# Changing a minibinder against a DUF72 protein

The target is a DUF72 domain-containing protein from Carnobacteriaceae.

Target sequence: MITIGLTGWSDHETIAPDQKRKLPDYAGHFPVVELDTSFYAIPSEKNVQRWLVLTPEEFQFIPKAYGPMTTHARRPEETRSLDELFALYLKVFRPMVESNKVKAFLFQFPPLFSCVRENVDYLRKVRKLMGDLPIAVEFRHKSWFAEEFKEGTLQFLSDMHFINVVVDQPQTPDNSVPFVPV

Starting binder: MEWKRIRIPLPDDDFELVLAFTTSPNGVVKLVFPVKDGDGKRVQVVAFADIRNPDDIDRVVEEIRRFLERFRRQ

Folding the sequences together gives this model.
């Protein structure tokens, strides 16, 4: 089974030429969409409700976690605690979860998020704060799949029920996640 | 660490992915790769695939090939 979609719905003019029909038109072509704008700001409850109304019952979203929830740098005006951010994020997306329209929450971590105890402990905290909700984890630091850590990382992802994200990128030794055989 | 190059032949060109596969508790992985749409604009494709056995890799590759053929013809 494979489910294929794109990132975002508003930049695909061949699929959705009418600005007012962009999400409904997208949903006529694809069963899933990755919502990346939630990385930059937690969306309003009104927008989430609108997205649900505009898509068929079986349609799926992949909401990207808000940047501070994945240890990305905060803007100076962002003063809410981590627990407050998780609580608000989950509150906003609760209608989408209850409608069975979340394929997974995407937690994309920054390049400096390396395979060390502090970061492993943070991932345990993420699992706890998100409960049983489906989570896809995307690492950008090579240490997670380095030979000495590879088996532990795979076991950890399994134990936490995390979906691993495999990204196809031009290969250089310093900026790509290595292929990990299954 | 072994790298796997997956070649997907298309009528106009070969499309190549370099993927790192892993398993999750339910066998599901998320794949992310760029393609060109019908206007030549680069878009990011996201795919959720169930990869529990080696044979699943061949199945996933064939599904991606069919998608790329349809997507390029829009």
């Amino acid at each position: 089974m494979i489910t294929i979609g794109l990132t975002g719905w508003s930049d695909h003019e061949t699929i959705a030429p009418d600005q007012k029909r962009k999400l409904p038109d997208y949903a006529g072509h694809f069963p899933v969409v990755e919502l990346d704008t939630s990385f930059y700001a937690i969306p309003s409850e009104k927008n989430v409700q609108r997205w649900l109304v505009l898509t068929p019952e079986e349609f799926q979203f992949i909401p990207k976690a808000y940047g501070p929830m994945t240890t990305h740098a905060r803007r100076p005006e962002e003063t809410r605690s981590l627990d407050e951010l998780f609580a608000l994020y989950l509150k906003v997306f609760r209608p989408m979860v209850e409608s069975n329209k979340v394929k997974a929450f995407l937690f994309q971590f920054p390049p400096l998020f390396s395979c060390v105890r502090e970061n492993v402990d943070y991932l345990r905290k993420v699992r706890k704060l998100m409960g049983d909700l489906p989570i896809a984890v995307e690492f950008r630091h090579k240490s997670w799949f380095a030979e000495e850590f590879k088996e532990g990382t795979l076991q950890f992802l399994s134990d936490m029920h995390f979906i691993n994200v495999v990204v196809d990128q031009p290969q250089t030794p310093d900026n790509s996640v290595p292929f990990v055989p299954v | 660490m072994e790298w796997k190059r997956i070649r997907i032949p298309l009528p106009d060109d070969d499309f190549e992915l370099v993927l790192a596969f892993t398993t999750s508790p339910n066998g599901v992985v998320k794949l992310v790769f760029p393609v060109k749409d019908g206007d030549g604009k680069r878009v990011q494709v996201v795919a959720f695939a169930d990869i529990r056995n080696p044979d699943d890799i061949d199945r996933v590759v064939e599904e991606i090939r069919r998608f790329l053929e349809r997507f390029r013809r829009q």

Every structure here is modeled, so read each effect on binding as a prediction rather than a measurement.

## Step 1: L31N/F33Y/K41H/D50Y

What does L31N/F33Y/K41H/D50Y do in the binder's third and fourth strands?

Result: The variant scores far below the starting design, which remains the current lead.

Originally, binder Leu31 rests against target Val166 and binder Phe33 grazes target Asp168. Binder Lys41 and Asp50 hydrogen-bond to the target backbone at Asp11 and Met1, respectively. The variant cannot be placed reliably. Losing the nonpolar leucine may hurt, but no change is isolated.

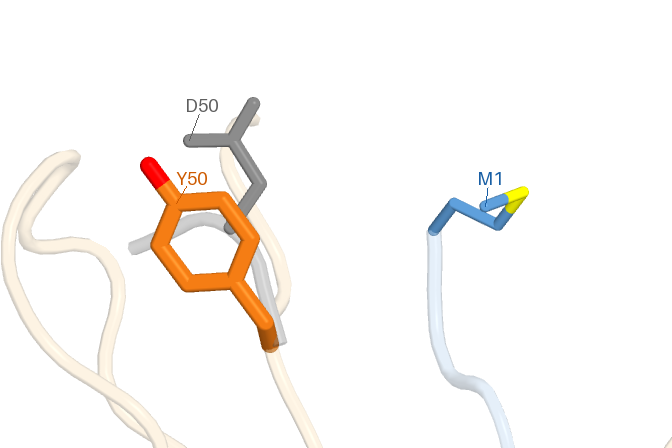
D50Y, with the old side chain in gray, the new one in orange and target Met1 in blue. Here and below, any dashes link polar atoms that lie close in one sampled model; the description keeps to bonds found in a majority of the models.

## Step 2: P9K

What happens when P9K replaces a binder loop proline with lysine?

Result: The design is predicted to bind more tightly and becomes the current lead.

Neither residue keeps a steady target contact. Elsewhere, binder Trp3 now meets target Leu154, and binder Leu19 meets target Asp168. A freer loop may let the strands settle differently.

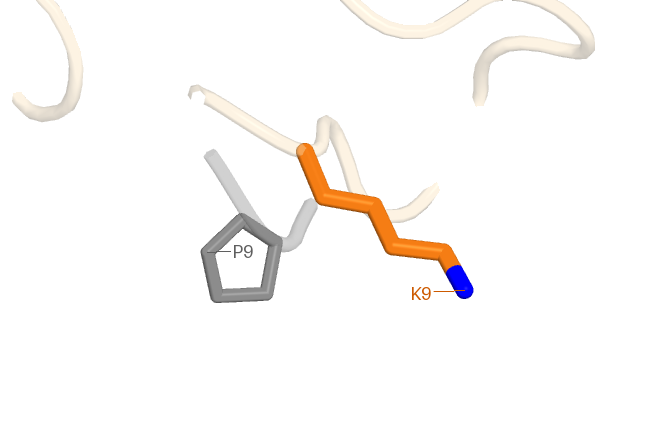
P9K, with the old binder laid onto the new pose and no target residue close enough to draw.

## Step 3: R5T

Does R5T, removing a charge from the binder's first strand, matter?

Result: It scores level with the current lead and is set aside.

Neither side chain consistently touches the target. Binder Pro34 gains contact with target Asp168, while binder Ile64 loses target Ile2.

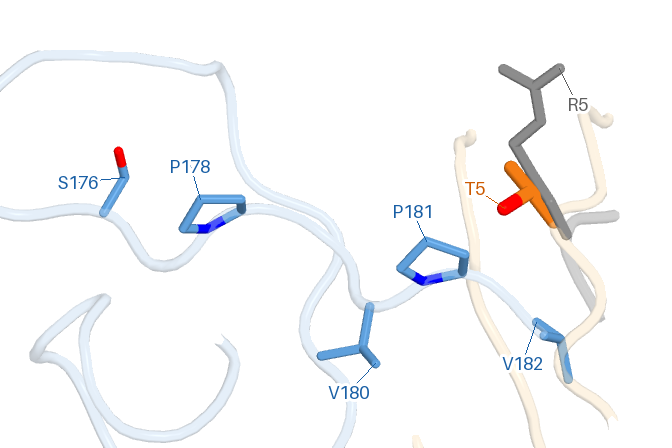
R5T with target Ser176, Pro178, Val180, Pro181 and Val182.

## Step 4: D39N

How does D39N, an acid-to-amide swap in a binder loop, fare?

Result: Predicted binding is about the same, so Asp39 stays.

Asparagine rests against target Thr14, which aspartate only brushes. However, the contacts gained in step 2 disappear, possibly offsetting this.

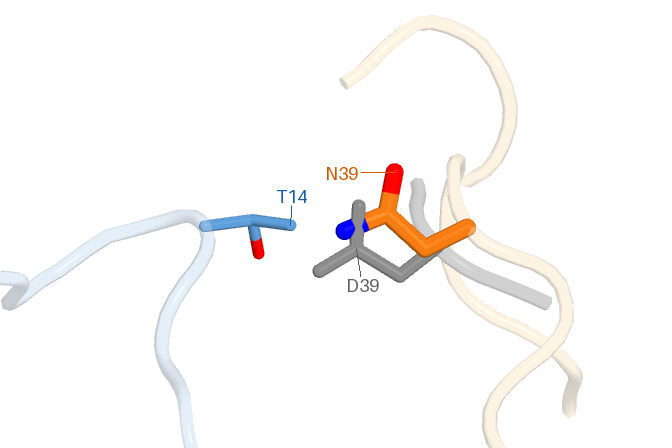
D39N with target Thr14.

## Step 5: W3R/Q44E/A47D/V60M

What follows from W3R/Q44E/A47D/V60M, across the binder's sheet and helix?

Result: This is expected to be a much weaker binder and is dropped.

In the current lead, binder Trp3 lies against target Phe145 and Leu154, and binder Gln44 pairs backbones with target Thr7. Binder Ala47 and, marginally, Val60 touch target Ile2. No trustworthy complex emerges afterward. Charges facing nonpolar surfaces are a plausible cause, though the changes cannot be separated.

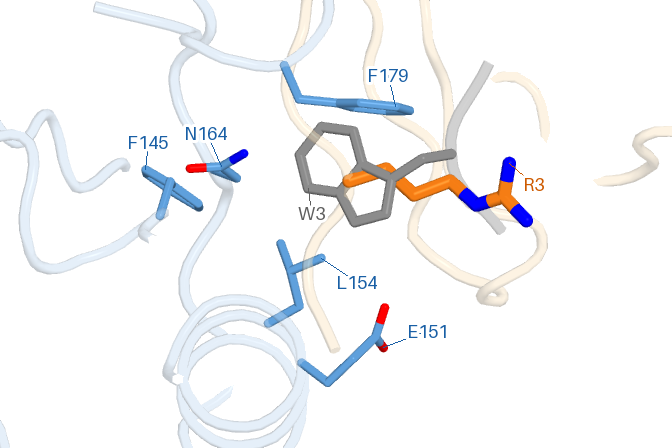
W3R laid onto the earlier pose, with target residues including Phe145, Leu154 and Phe179.

## Step 6: A20D

How does the binder's second strand respond to the acid introduced by A20D?

Result: The variant scores above the current lead and replaces it.

Binder Ala20 touches target Phe179, whereas Asp20 meets the polar target Gln169. Binder Val18 also gains packing and a backbone hydrogen bond with that glutamine, suggesting that added backbone pairing helps.

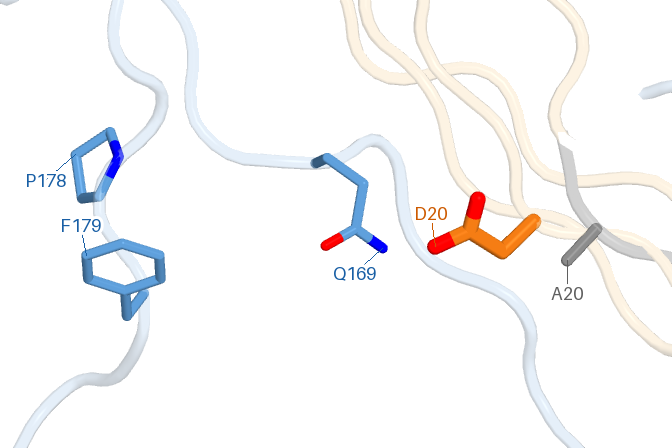
A20D with target Gln169, Pro178 and Phe179.

## Step 7: V32S

What does V32S do by putting a small polar residue in the binder's third strand?

Result: It yields a better predicted binder and is carried forward.

Serine keeps the backbone hydrogen bonds to target Val166 and Asp168 but gives up valine's packing against target Val167. Binder Trp3 also loses target Leu154. These contacts do not explain the gain.

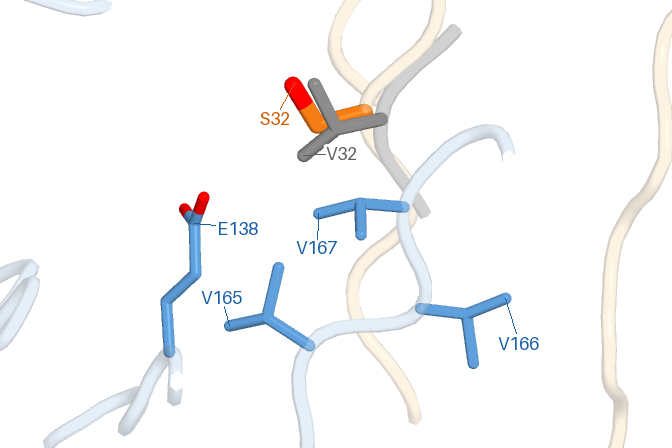
V32S with target Glu138, Val165, Val166 and Val167.

## Step 8: R5Y/K30T/V46Q/F48Y

How does the binder's sheet take R5Y/K30T/V46Q/F48Y?

Result: The design is predicted to bind far more weakly, and the current lead stands.

Beforehand, binder Arg5 touches target Phe179, and binder Lys30 forms a salt bridge with target Glu34. Binder Val46 covers target Gly5, Leu6 and Glu34, while binder Phe48 sits in a patch including target Ile62 and Ile163. The variant's placement is uncertain. Added polarity at binder positions 46 and 48 may suit these largely nonpolar spots poorly, but neither is tested alone.

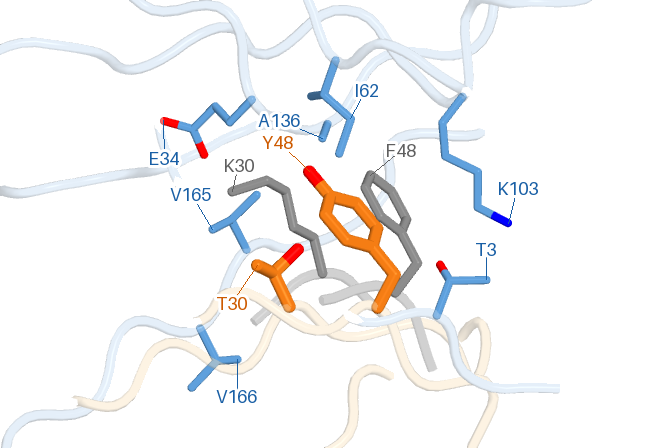
F48Y and K30T with target residues including Glu34, Ile62, Lys103 and Val165.

## Step 9: E16S

What comes of shortening a binder loop side chain with E16S?

Result: Predicted binding holds steady, and the change is not kept.

Binder Glu16 skims target Asp168 and Gln171, while serine hydrogen-bonds to the latter. Such bonds may add little when water can supply alternatives.

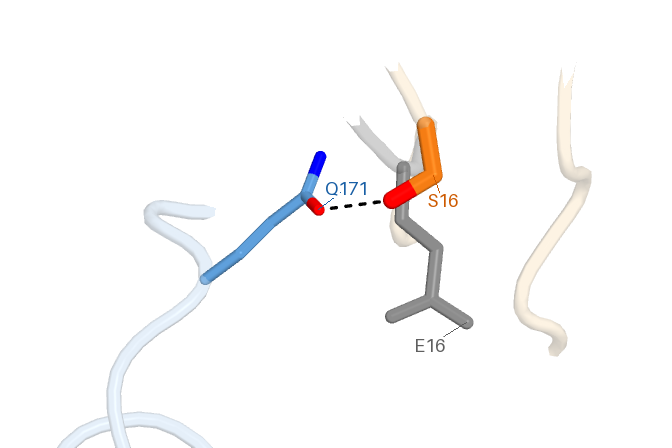
E16S with target Gln171.

## Step 10: K30S

What is the effect of K30S alone, in the binder's third strand?

Result: It scores about the same as the current lead, which keeps Lys30.

Serine loses the salt bridge to target Glu34 and contact with target Ile62, which binder Val46 picks up. Backbone bonds to target Asn164 and Val166 survive. The salt bridge therefore appears dispensable.

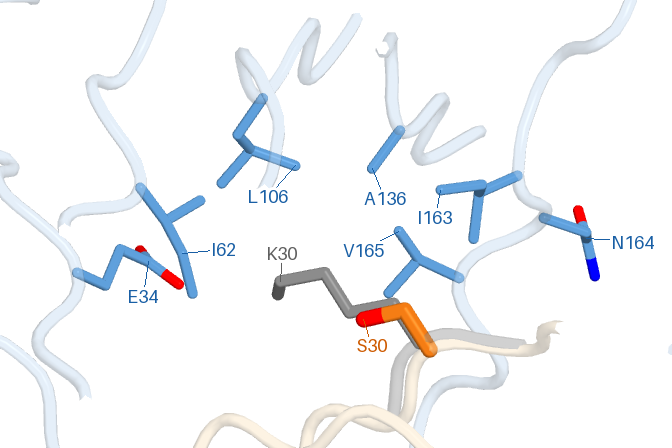
K30S with target residues including Glu34, Ile62, Asn164 and Val165.

## Step 11: T22L

Where does T22L, adding nonpolar bulk to the binder's second strand, leave the design?

Result: It is a poorer predicted binder, so Thr22 stays.

Leucine retains contact with target Leu154 and reaches target Val180, but binder Pro25 and Asn26 lose packing and a hydrogen bond, respectively, with target Ser158. The larger side chain may displace that neighboring loop.

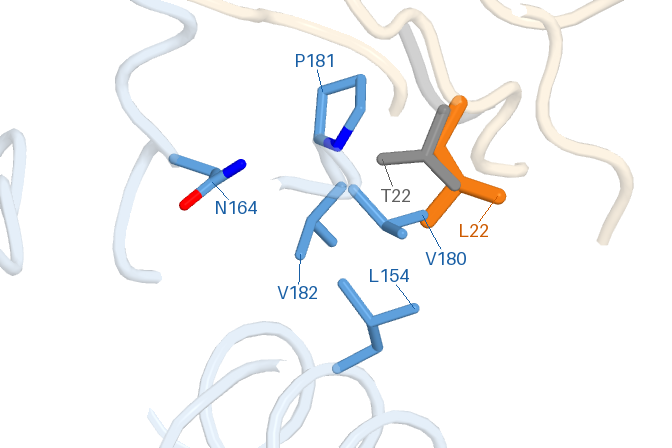
T22L with target residues including Leu154, Asn164 and Val180.

## Step 12: N26Y/Q44H/V45N/A49V

What about N26Y/Q44H/V45N/A49V, in a binder loop and the fourth strand?

Result: The combination scores far below the current lead and is discarded.

Before the changes, binder Asn26 hydrogen-bonds to target Ser158, binder Gln44 pairs with target Thr7, and binder Val45 and Ala49 lightly touch the target's N-terminal stretch. With no dependable model of the new complex, the cause remains open.

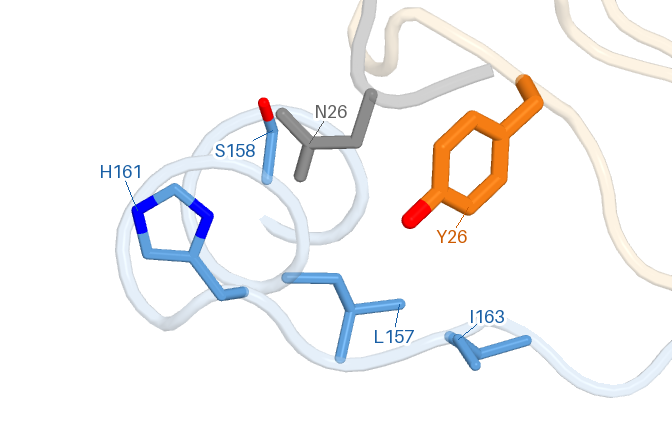
N26Y laid onto the earlier pose, with target Leu157, Ser158, His161 and Ile163.

## Step 13: L17I/V28A/V60N/F71Y

How does L17I/V28A/V60N/F71Y play out in the binder's sheet and helix?

Result: The variant is expected to bind about as well, and the current lead stays.

Binder Ala28 still meets target Ile163, and binder positions 17 and 60 remain peripheral. Binder Tyr71 keeps phenylalanine's contact with target Leu6 and adds target Phe30. Contacts shift elsewhere, but preserved packing may explain the tolerance.

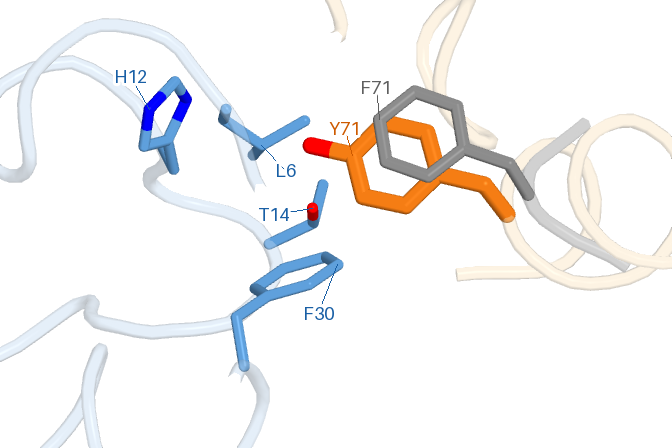
F71Y with target Leu6, His12, Thr14 and Phe30.

## Step 14: P34A

Does P34A, replacing a proline in the binder's third strand, make a difference?

Result: It scores on a par with the current lead and is not adopted.

Alanine loses proline's contact with target Asp168. Binder Trp3 gains target Phe145 and Leu154, and binder Phe15 gains target Gln171, perhaps compensating.

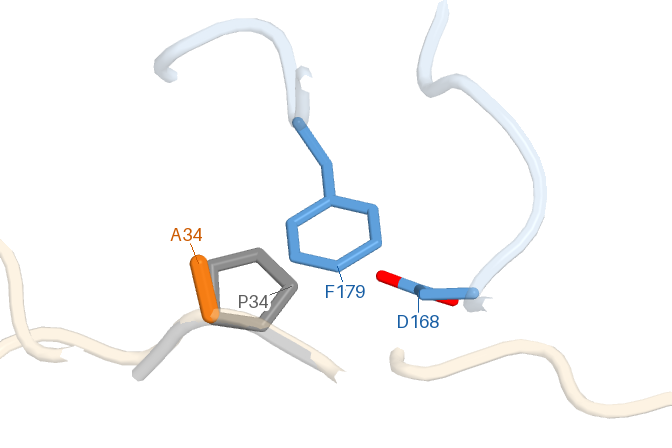
P34A with target Asp168 and Phe179.

## Step 15: E16D/K30M/Q44R/L68V

What does E16D/K30M/Q44R/L68V do across the binder's loop, sheet and helix?

Result: The design is expected to be a stronger binder and becomes the current lead.

Binder Met30 keeps lysine's backbone bonds and packing against target Ile62 and Val165, trading the salt bridge for contact with target Leu106. Binder Arg44 still pairs with target Thr7 and adds a salt bridge to target Asp168. Binder position 16 remains marginal, and position 68 has no steady contact. Nonpolar fit and the new charge pair could both contribute, but neither is isolated.

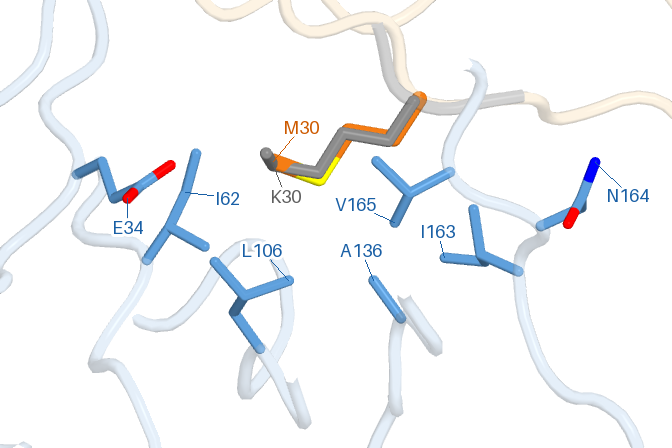
K30M with target residues including Glu34, Ile62, Leu106 and Val165.

## Step 16: F48V

What happens when F48V removes a ring from the binder's fourth strand?

Result: Predicted binding is essentially unchanged, and Phe48 stays.

Valine keeps the backbone bond to target Thr3 and contact with target Lys103, but loses target Ile62, Ala104 and Ile163. Binder Asp50 regains a backbone bond to target Met1, which may compensate.

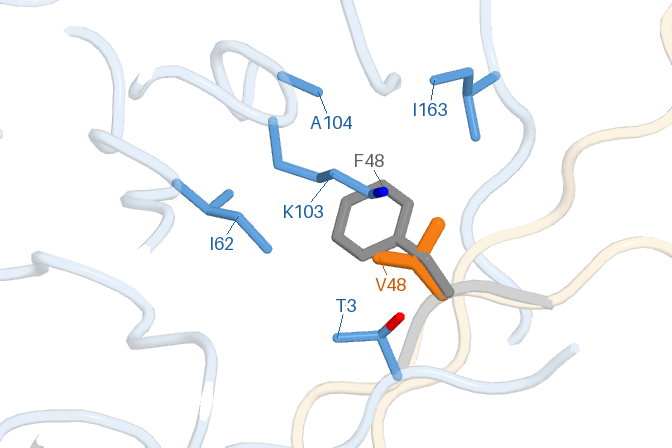
F48V with target Thr3, Ile62, Lys103, Ala104 and Ile163.

## Step 17: E62R

How does E62R, a charge reversal on the binder's helix, fare?

Result: It scores alongside the current lead and is left out.

Neither residue steadily contacts the target. Binder Asn26 gains a hydrogen bond to target Ser158, while binder Asp20 loses packing against target Gln169.

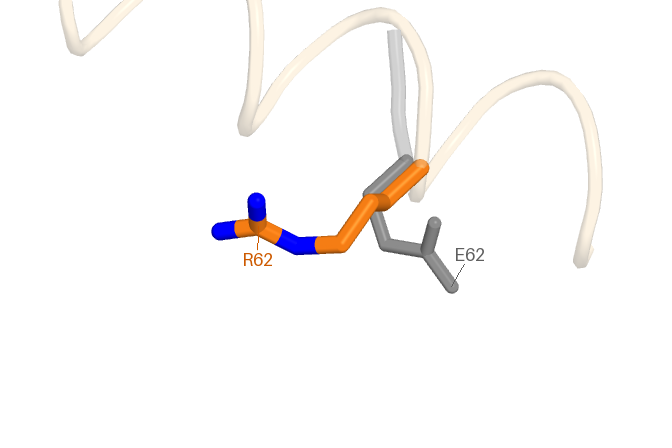
E62R, with no target residue close enough to draw.

## The final design: P9K/E16D/A20D/K30M/V32S/Q44R/L68V

The best design comes from step 15. It is predicted to bind far more tightly than the start, with a confidently modeled interface.

Final sequence: MEWKRIRIKLPDDDFDLVLDFTTSPNGVVMLSFPVKDGDGKRVRVVAFADIRNPDDIDRVVEEIRRFVERFRRQ

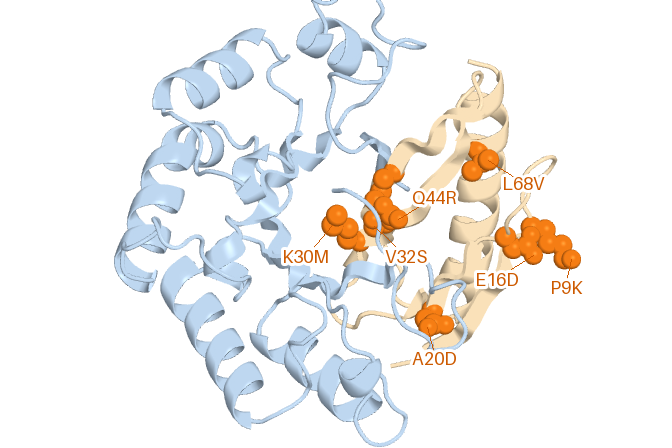
The final complex, with the target pale blue, the binder pale orange and changed side chains as orange spheres.

## What this target wants from a binder

The predictions favor backbone pairing: binder positions 30 and 32 with target Asn164, Val166 and Asp168, binder 18 with target Gln169, and binder 44, 46 and 48 with target Thr7, Gly5 and Thr3.

Around those bonds, the favored design places nonpolar binder Met30, Val46 and Phe48 against target Ile62, binder Leu31 against target Val166, and aromatic binder residues 67 and 71 against target Phe30. Size seems flexible, since the binder tolerates Ser30, Val48 and Tyr71 in separate variants.

The predictions also favor binder Asp20 beside target Gln169, a small Ser32 and Lys9 in place of proline. Binder Arg44 opposite target Asp168 is, like Met30, supported only in combination.

They argue against leucine at binder position 22 and, less certainly, against combinations that put polar or charged groups at packing positions such as binder 3, 31, 46 and 47.